# A helical minibinder against a SacI-family restriction endonuclease

How can a small protein grip a surface on which hydrocarbon lies interleaved with charges and amides? At the site considered here, on a bacterial restriction endonuclease of the SacI family, leucines sit among acidic, basic and neutral polar side chains. A binder has to cover the nonpolar parts without stripping water from polar groups that it cannot supply with new partners.

The target sequence, which may represent a single domain of the enzyme: MQALETTKDAIPLSSENIIKLIEQHLNLKGTSRLPVLIVVAAYNTAQKHLGETVASLHSHNAADSQTGAIGDIEITLVNDDKVITSYEMKDKRVSKEDIDRALQKLSVIQDKPDNYIFVTTDEITSEVQDYACSLYLETNGIEFVVLDCIGFIRHYLHLFHRLRTSFLEEYQKLILAESESSVSQPVKEAFLAMRHAVEGD

The starting minibinder, 73 residues long: SARRRLRRLQRRYRRARRRARDSGSEERFADALNNIQFDLFVAKRMVRIGGDLEDELRRAERDLDALERALDQ

All structures were modelled, and every rise or fall in binding was a computational prediction that no experiment checked.

In the starting model, the binder's second helix lay across the site. Its Phe38 packed against the target's Leu103, Leu106, Ser107, Lys112 and Thr139, with Phe41 and Val42 alongside. Farther along, the binder's Arg45, Met46 and Ile49 met the target helix bearing Glu97, Asp100 and Gln104. A binder loop and the third helix added hydrogen bonds to the target's Gln104 and Ser107. Each trial made one change to the incumbent, the best design up to that point, and was judged against it.

## The Leu135 patch

The first trial, Phe41Arg, gave a far lower predicted affinity than the starting design. The binder's phenylalanine had packed on the target's Leu135 and Glu138; with arginine, no reliable bound arrangement emerged. A nearby glutamate might seem to invite a positive charge, but the result suggested that a broad nonpolar face against the leucine was worth more.

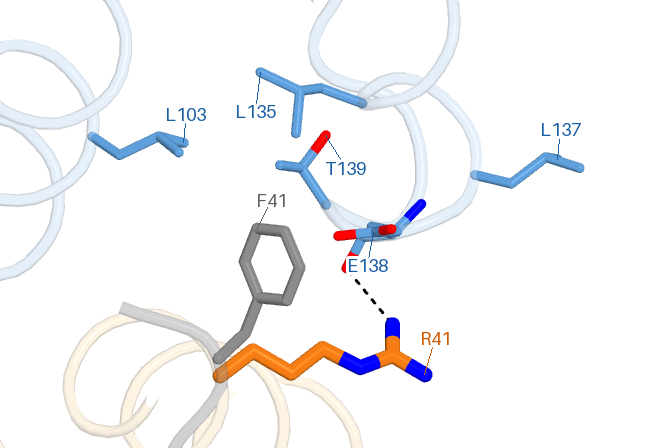
Phe41Arg near the target's Leu103, Leu135 and Glu138, with the old side chain in gray, the new one in orange and target residues in blue. Dashes in these pictures mark polar contacts in a single prediction; the description keeps to bonds found in a majority of the models.

## The surface around Asp100 and Gln104

With Met46Phe, predicted affinity was lower. Methionine had rested on the target's Asp100 and Gln104, whereas the variant could not be docked with confidence. A rigid ring may have fitted poorly where a slender, flexible chain could follow the polar surface.

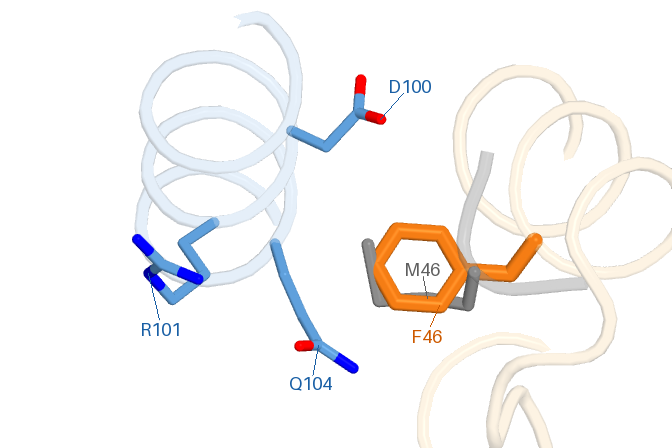
Met46Phe beside the target's Asp100, Arg101 and Gln104.

Ile49Val raised the predicted affinity and became the incumbent. Isoleucine had packed on the target's Glu97, while the shorter valine only grazed Asp100. The gains lay elsewhere: the binder's Asn34 and Asn35 formed hydrogen bonds to the target's Asn140 and Lys112, respectively, and Phe38 reached the target's Ile142. The binder's Glu56 meanwhile lost its packing on Gln104 and its bond to Ser107. Trimming one end of the interface perhaps allowed the helix to settle better at the other.

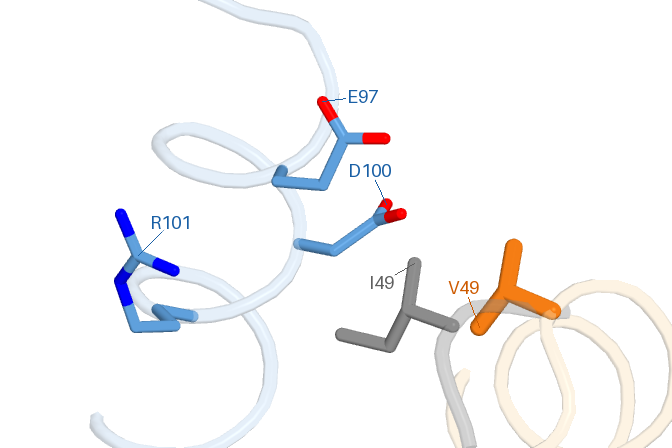
Ile49Val with the target's Glu97, Asp100 and Arg101.

Predicted affinity fell sharply with Met46Leu. Leucine kept the packing on the target's Gln104 but lost that on Asp100. Since both a branched chain and an aromatic ring had fared worse here, methionine's unbranched reach probably mattered more than hydrophobicity alone.

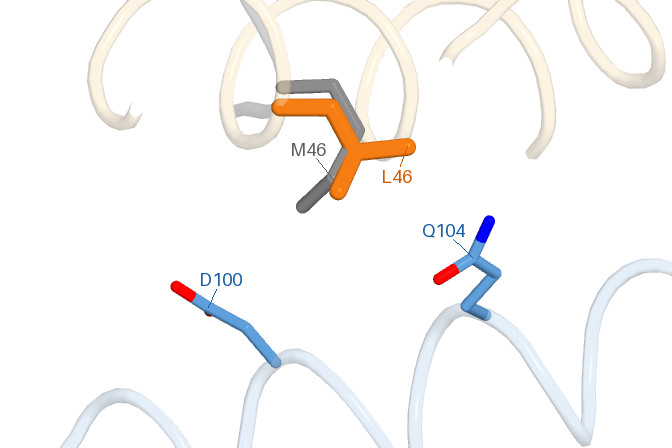
Met46Leu next to the target's Asp100 and Gln104.

## Ser107 and the neighbouring leucines

Asp39Arg was predicted to bind with much lower affinity. The binder's aspartate had made only glancing contact with the target's Ser107, and the arginine variant yielded no dependable model of the complex. The contacts did not reveal why, although a long, charged side chain may have been hard to accommodate so near the target helix.

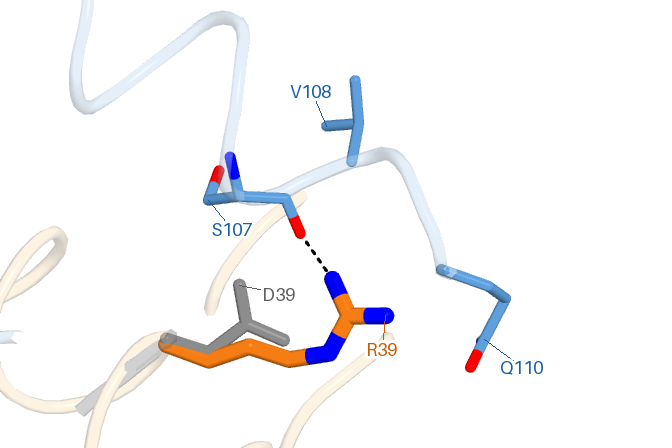
Asp39Arg facing the target's Ser107, Val108 and Gln110.

Phe41Thr also left the predicted affinity far below the incumbent's. The ring's packing on the target's Leu135 and Glu138 gave way to a complex of uncertain geometry. Threonine is small and arginine long, yet both were costly, which pointed to loss of the phenyl ring as the shared cause.

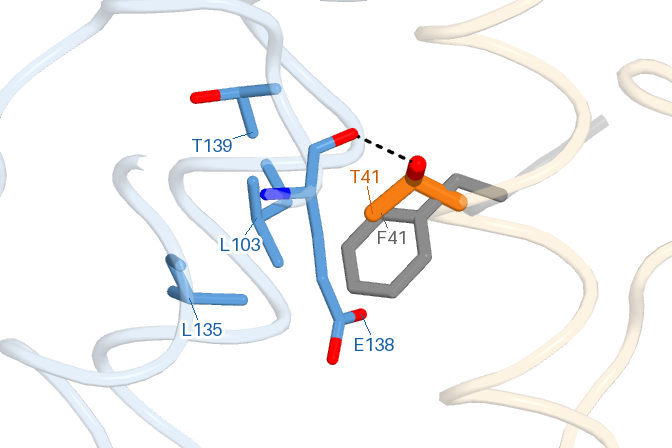
Phe41Thr among the target's Leu103, Leu135, Glu138 and Thr139.

## The loop residues Asn140 and Lys112

For Asn34Thr, the predicted affinity was lower. Asparagine had formed a hydrogen bond to the target's Asn140, which threonine scarcely reached, and the binder's Arg59 also lost its bond to the backbone of the target's Ser107. Threonine's hydroxyl lies closer to the main chain than asparagine's amide does, so it was probably too short for the gap.

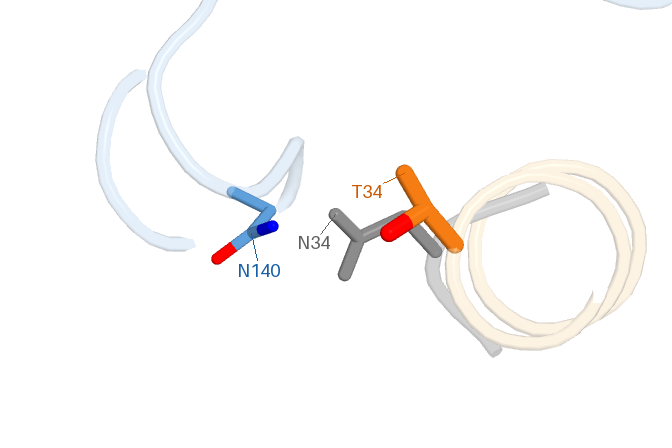
Asn34Thr opposite the target's Asn140.

Asn35Ser likewise lowered the predicted affinity. The hydrogen bond to the target's Lys112 disappeared, and serine found no lasting contact in its place. The binder's Phe38 also lost touch with Ile142, and Arg59 with the Ser107 backbone. A polar link at this edge may therefore have helped to position the rest of the binder.

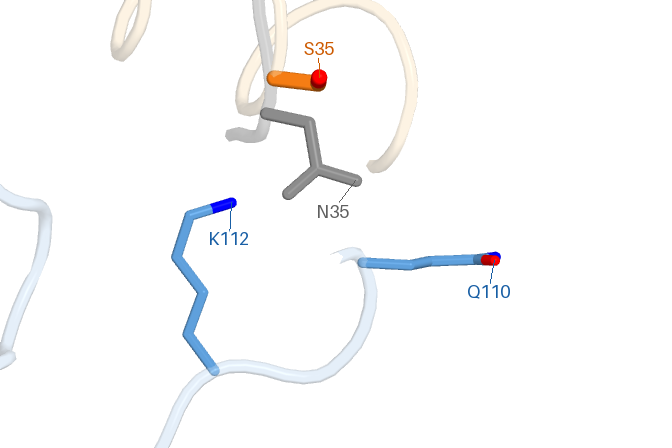
Asn35Ser near the target's Gln110 and Lys112.

## The Leu103 pocket and its rim

A large drop in predicted affinity followed Phe38Val. The binder's phenylalanine had spanned the target's Leu103, Leu106, Ser107, Lys112, Thr139 and Ile142, and with valine the binder could not be placed reliably. Valine is nonpolar too, but presumably it was much too small to bridge these helix and loop residues.

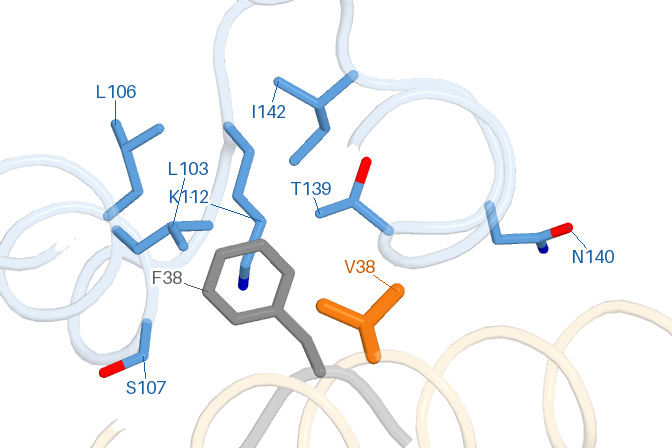
Phe38Val surrounded by the target's Leu103, Leu106, Ser107, Lys112, Thr139 and Ile142.

Asp39Asn gave a higher predicted affinity and was carried forward alongside Val49. Where aspartate had only brushed the target's Ser107, asparagine formed a hydrogen bond to its backbone. The binder's Glu56 regained its bond to that serine, although Arg59 ceased to pack on it. The two side chains at position 39 are nearly the same shape, but the amide is neutral and can donate a hydrogen bond, which an ionized carboxylate cannot. Arginine is also a donor, so its earlier showing suggested that compactness or neutrality was needed as well.

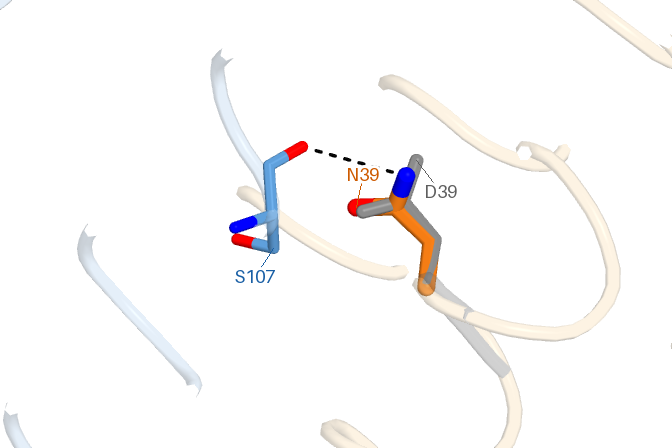
Asp39Asn beside the target's Ser107.

Phe38Tyr left the predicted affinity about the same, and the incumbent kept its phenylalanine. Tyrosine preserved most of the packing and added a hydrogen bond to the backbone of the target's Leu103, but no longer met Ile142. The binder's Arg59 packed on Ser107 again, while Asn39 lost its bond there. These gains and losses apparently cancelled: the pocket accepted either ring, with no net reward for the hydroxyl.

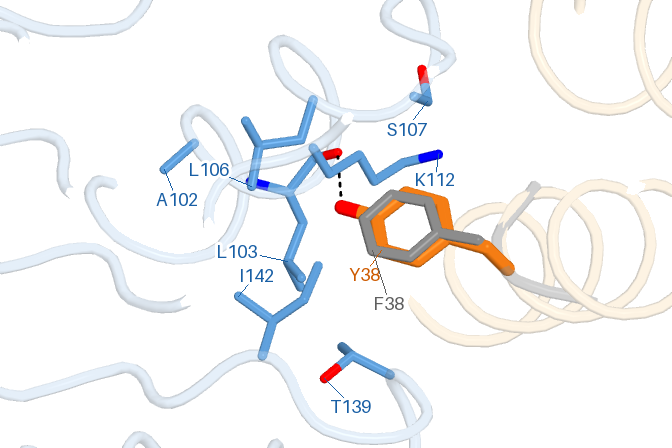
Phe38Tyr with the target's Leu103, Leu106, Ser107, Lys112, Thr139 and Ile142.

## The Asp100 edge

In the Val49His trial, predicted affinity was far lower. Histidine turned valine's marginal contact with the target's Asp100 into a hydrogen bond, but the binder's Arg45 lost its packing on that same aspartate. The new ring may have displaced a more useful partner. Together with the isoleucine result, this suggested that position 49 was best kept small.

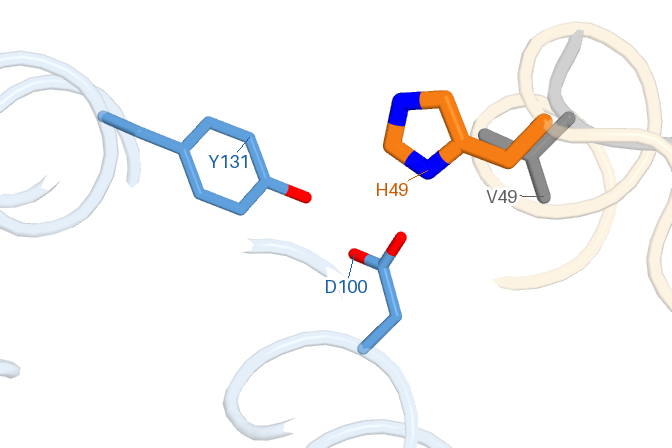
Val49His near the target's Asp100 and Tyr131.

## The loop at Gln110 and Lys112

Asn35Thr brought a steep decline in predicted affinity. Threonine gave up the hydrogen bond to the target's Lys112 and made only faint contact with Gln110, while the binder's Asn39 lost its bond to the Ser107 backbone. Like serine, it seemed too short to reach the lysine. Its branching next to the main chain, generally unfavorable in a helix, may have added to the cost.

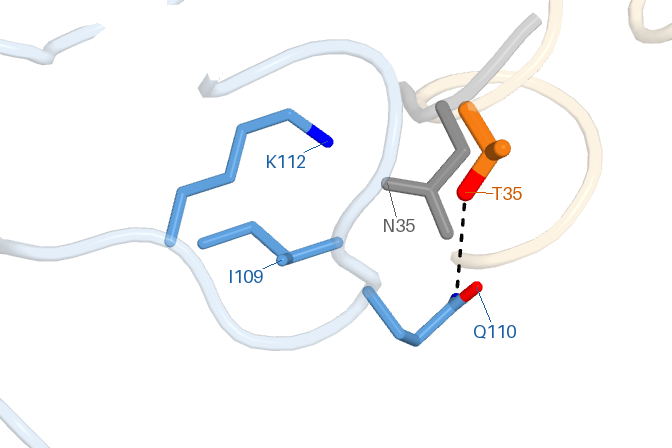
Asn35Thr facing the target's Ile109, Gln110 and Lys112.

Predicted affinity was higher with Asn35His, which joined Val49 and Asn39 in the incumbent. Histidine retained the hydrogen bond to the target's Lys112 and added packing on Gln110, although the binder's Gln37 lost its bond to the backbone of the target's Glu138. A neutral imidazole can accept a hydrogen bond much as asparagine does while presenting a larger flat face, a combination that plausibly explained the gain.

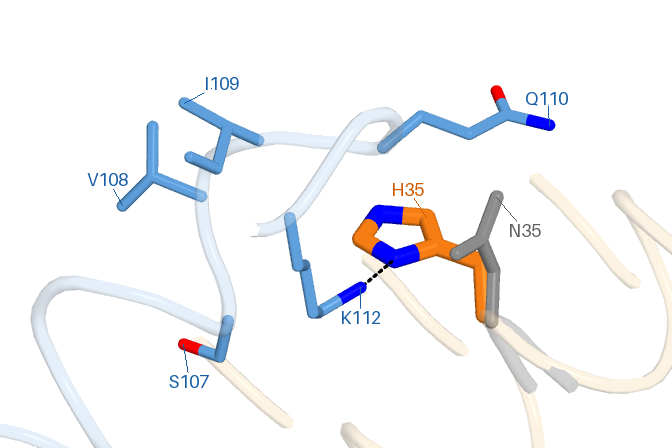
Asn35His alongside the target's stretch from Ser107 to Lys112.

## The third helix and connecting loop of the binder

Arg59Met reduced the predicted affinity. Arginine had formed hydrogen bonds to the backbone and side chain of the target's Ser107 and packed on both Ser107 and Val108. Methionine kept only the Val108 contact, and new packing of the binder's Glu56 on Ser107 did not make up the difference. Arginine's polar tip thus appeared to contribute something that a nonpolar chain could not.

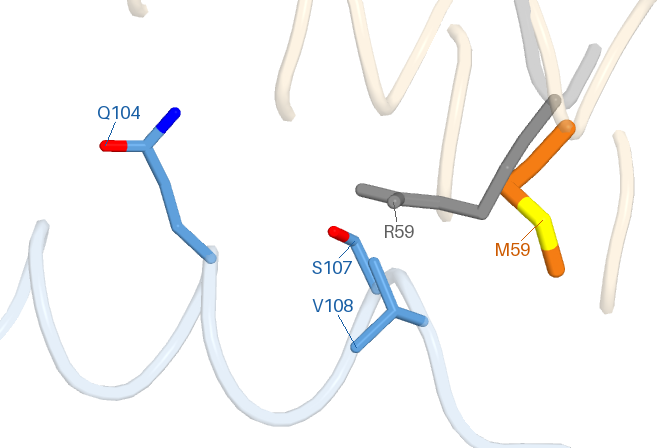
Arg59Met against the target's Gln104, Ser107 and Val108.

After Asp52Glu, predicted affinity was essentially unchanged, so the aspartate stayed. Both residues formed a hydrogen bond to the target's Gln104 through the binder's backbone, an interaction that a slightly longer side chain would be expected to leave intact.

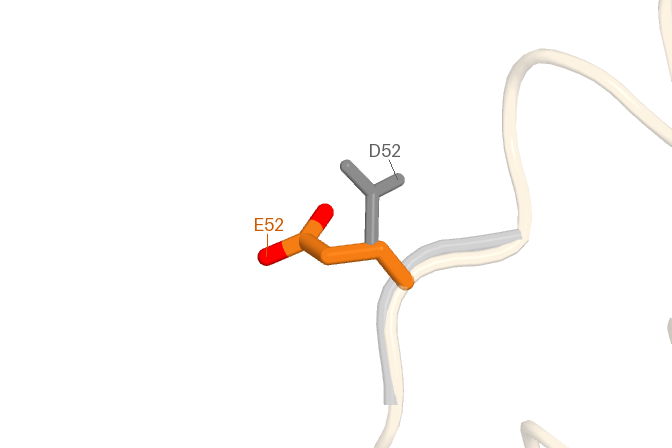
Asp52Glu in the binder's loop, with no target residue near enough to be drawn.

## The complete interface

The best design overall was Asn35His/Asp39Asn/Ile49Val, with a predicted affinity far higher than that of the start and a confidently modelled interface.

Its sequence: SARRRLRRLQRRYRRARRRARDSGSEERFADALNHIQFNLFVAKRMVRVGGDLEDELRRAERDLDALERALDQ

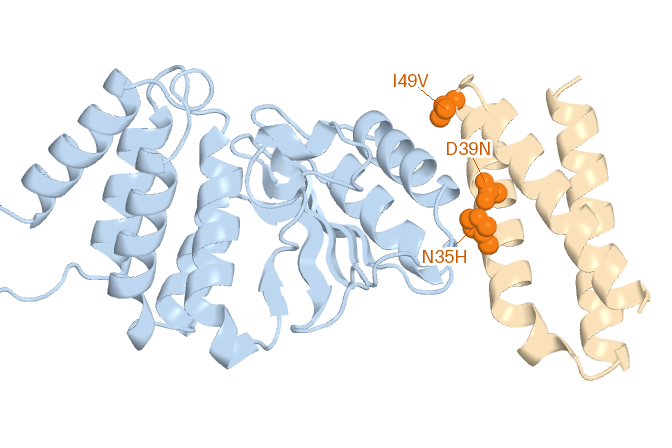
The final complex, with the target in pale blue, the binder in pale orange and the side chains that differ from the start as orange spheres.

For this target, the predictions favored an aromatic centre bordered by polar groups of the right reach. Binder position 38 called for phenylalanine or tyrosine against the target's Leu103 and Leu106, and position 41 for phenylalanine against Leu135. Methionine suited position 46, over the target's Asp100 and Gln104. The binder's Val42 packed on Leu103 and Gln104, and in the final model its Arg45 formed a salt bridge to Asp100 and a hydrogen bond to Tyr131, though neither position was varied.

Around this centre, the preferred binder residues were asparagine at 34 for the target's Asn140, histidine at 35 for Gln110 and Lys112, and both asparagine at 39 and arginine at 59 for Ser107, which the binder's Glu56 also engaged. A small valine did best at 49, and either acidic residue served at 52.

The predictions argued against giving up either aromatic ring, placing short hydroxyl side chains at 34 or 35, introducing charge at 39, branching or a ring at 46, or bulk at 49, and removing the polar tip at 59. A new hydrogen bond was no guarantee of higher predicted affinity, because it could come at the expense of neighbouring contacts.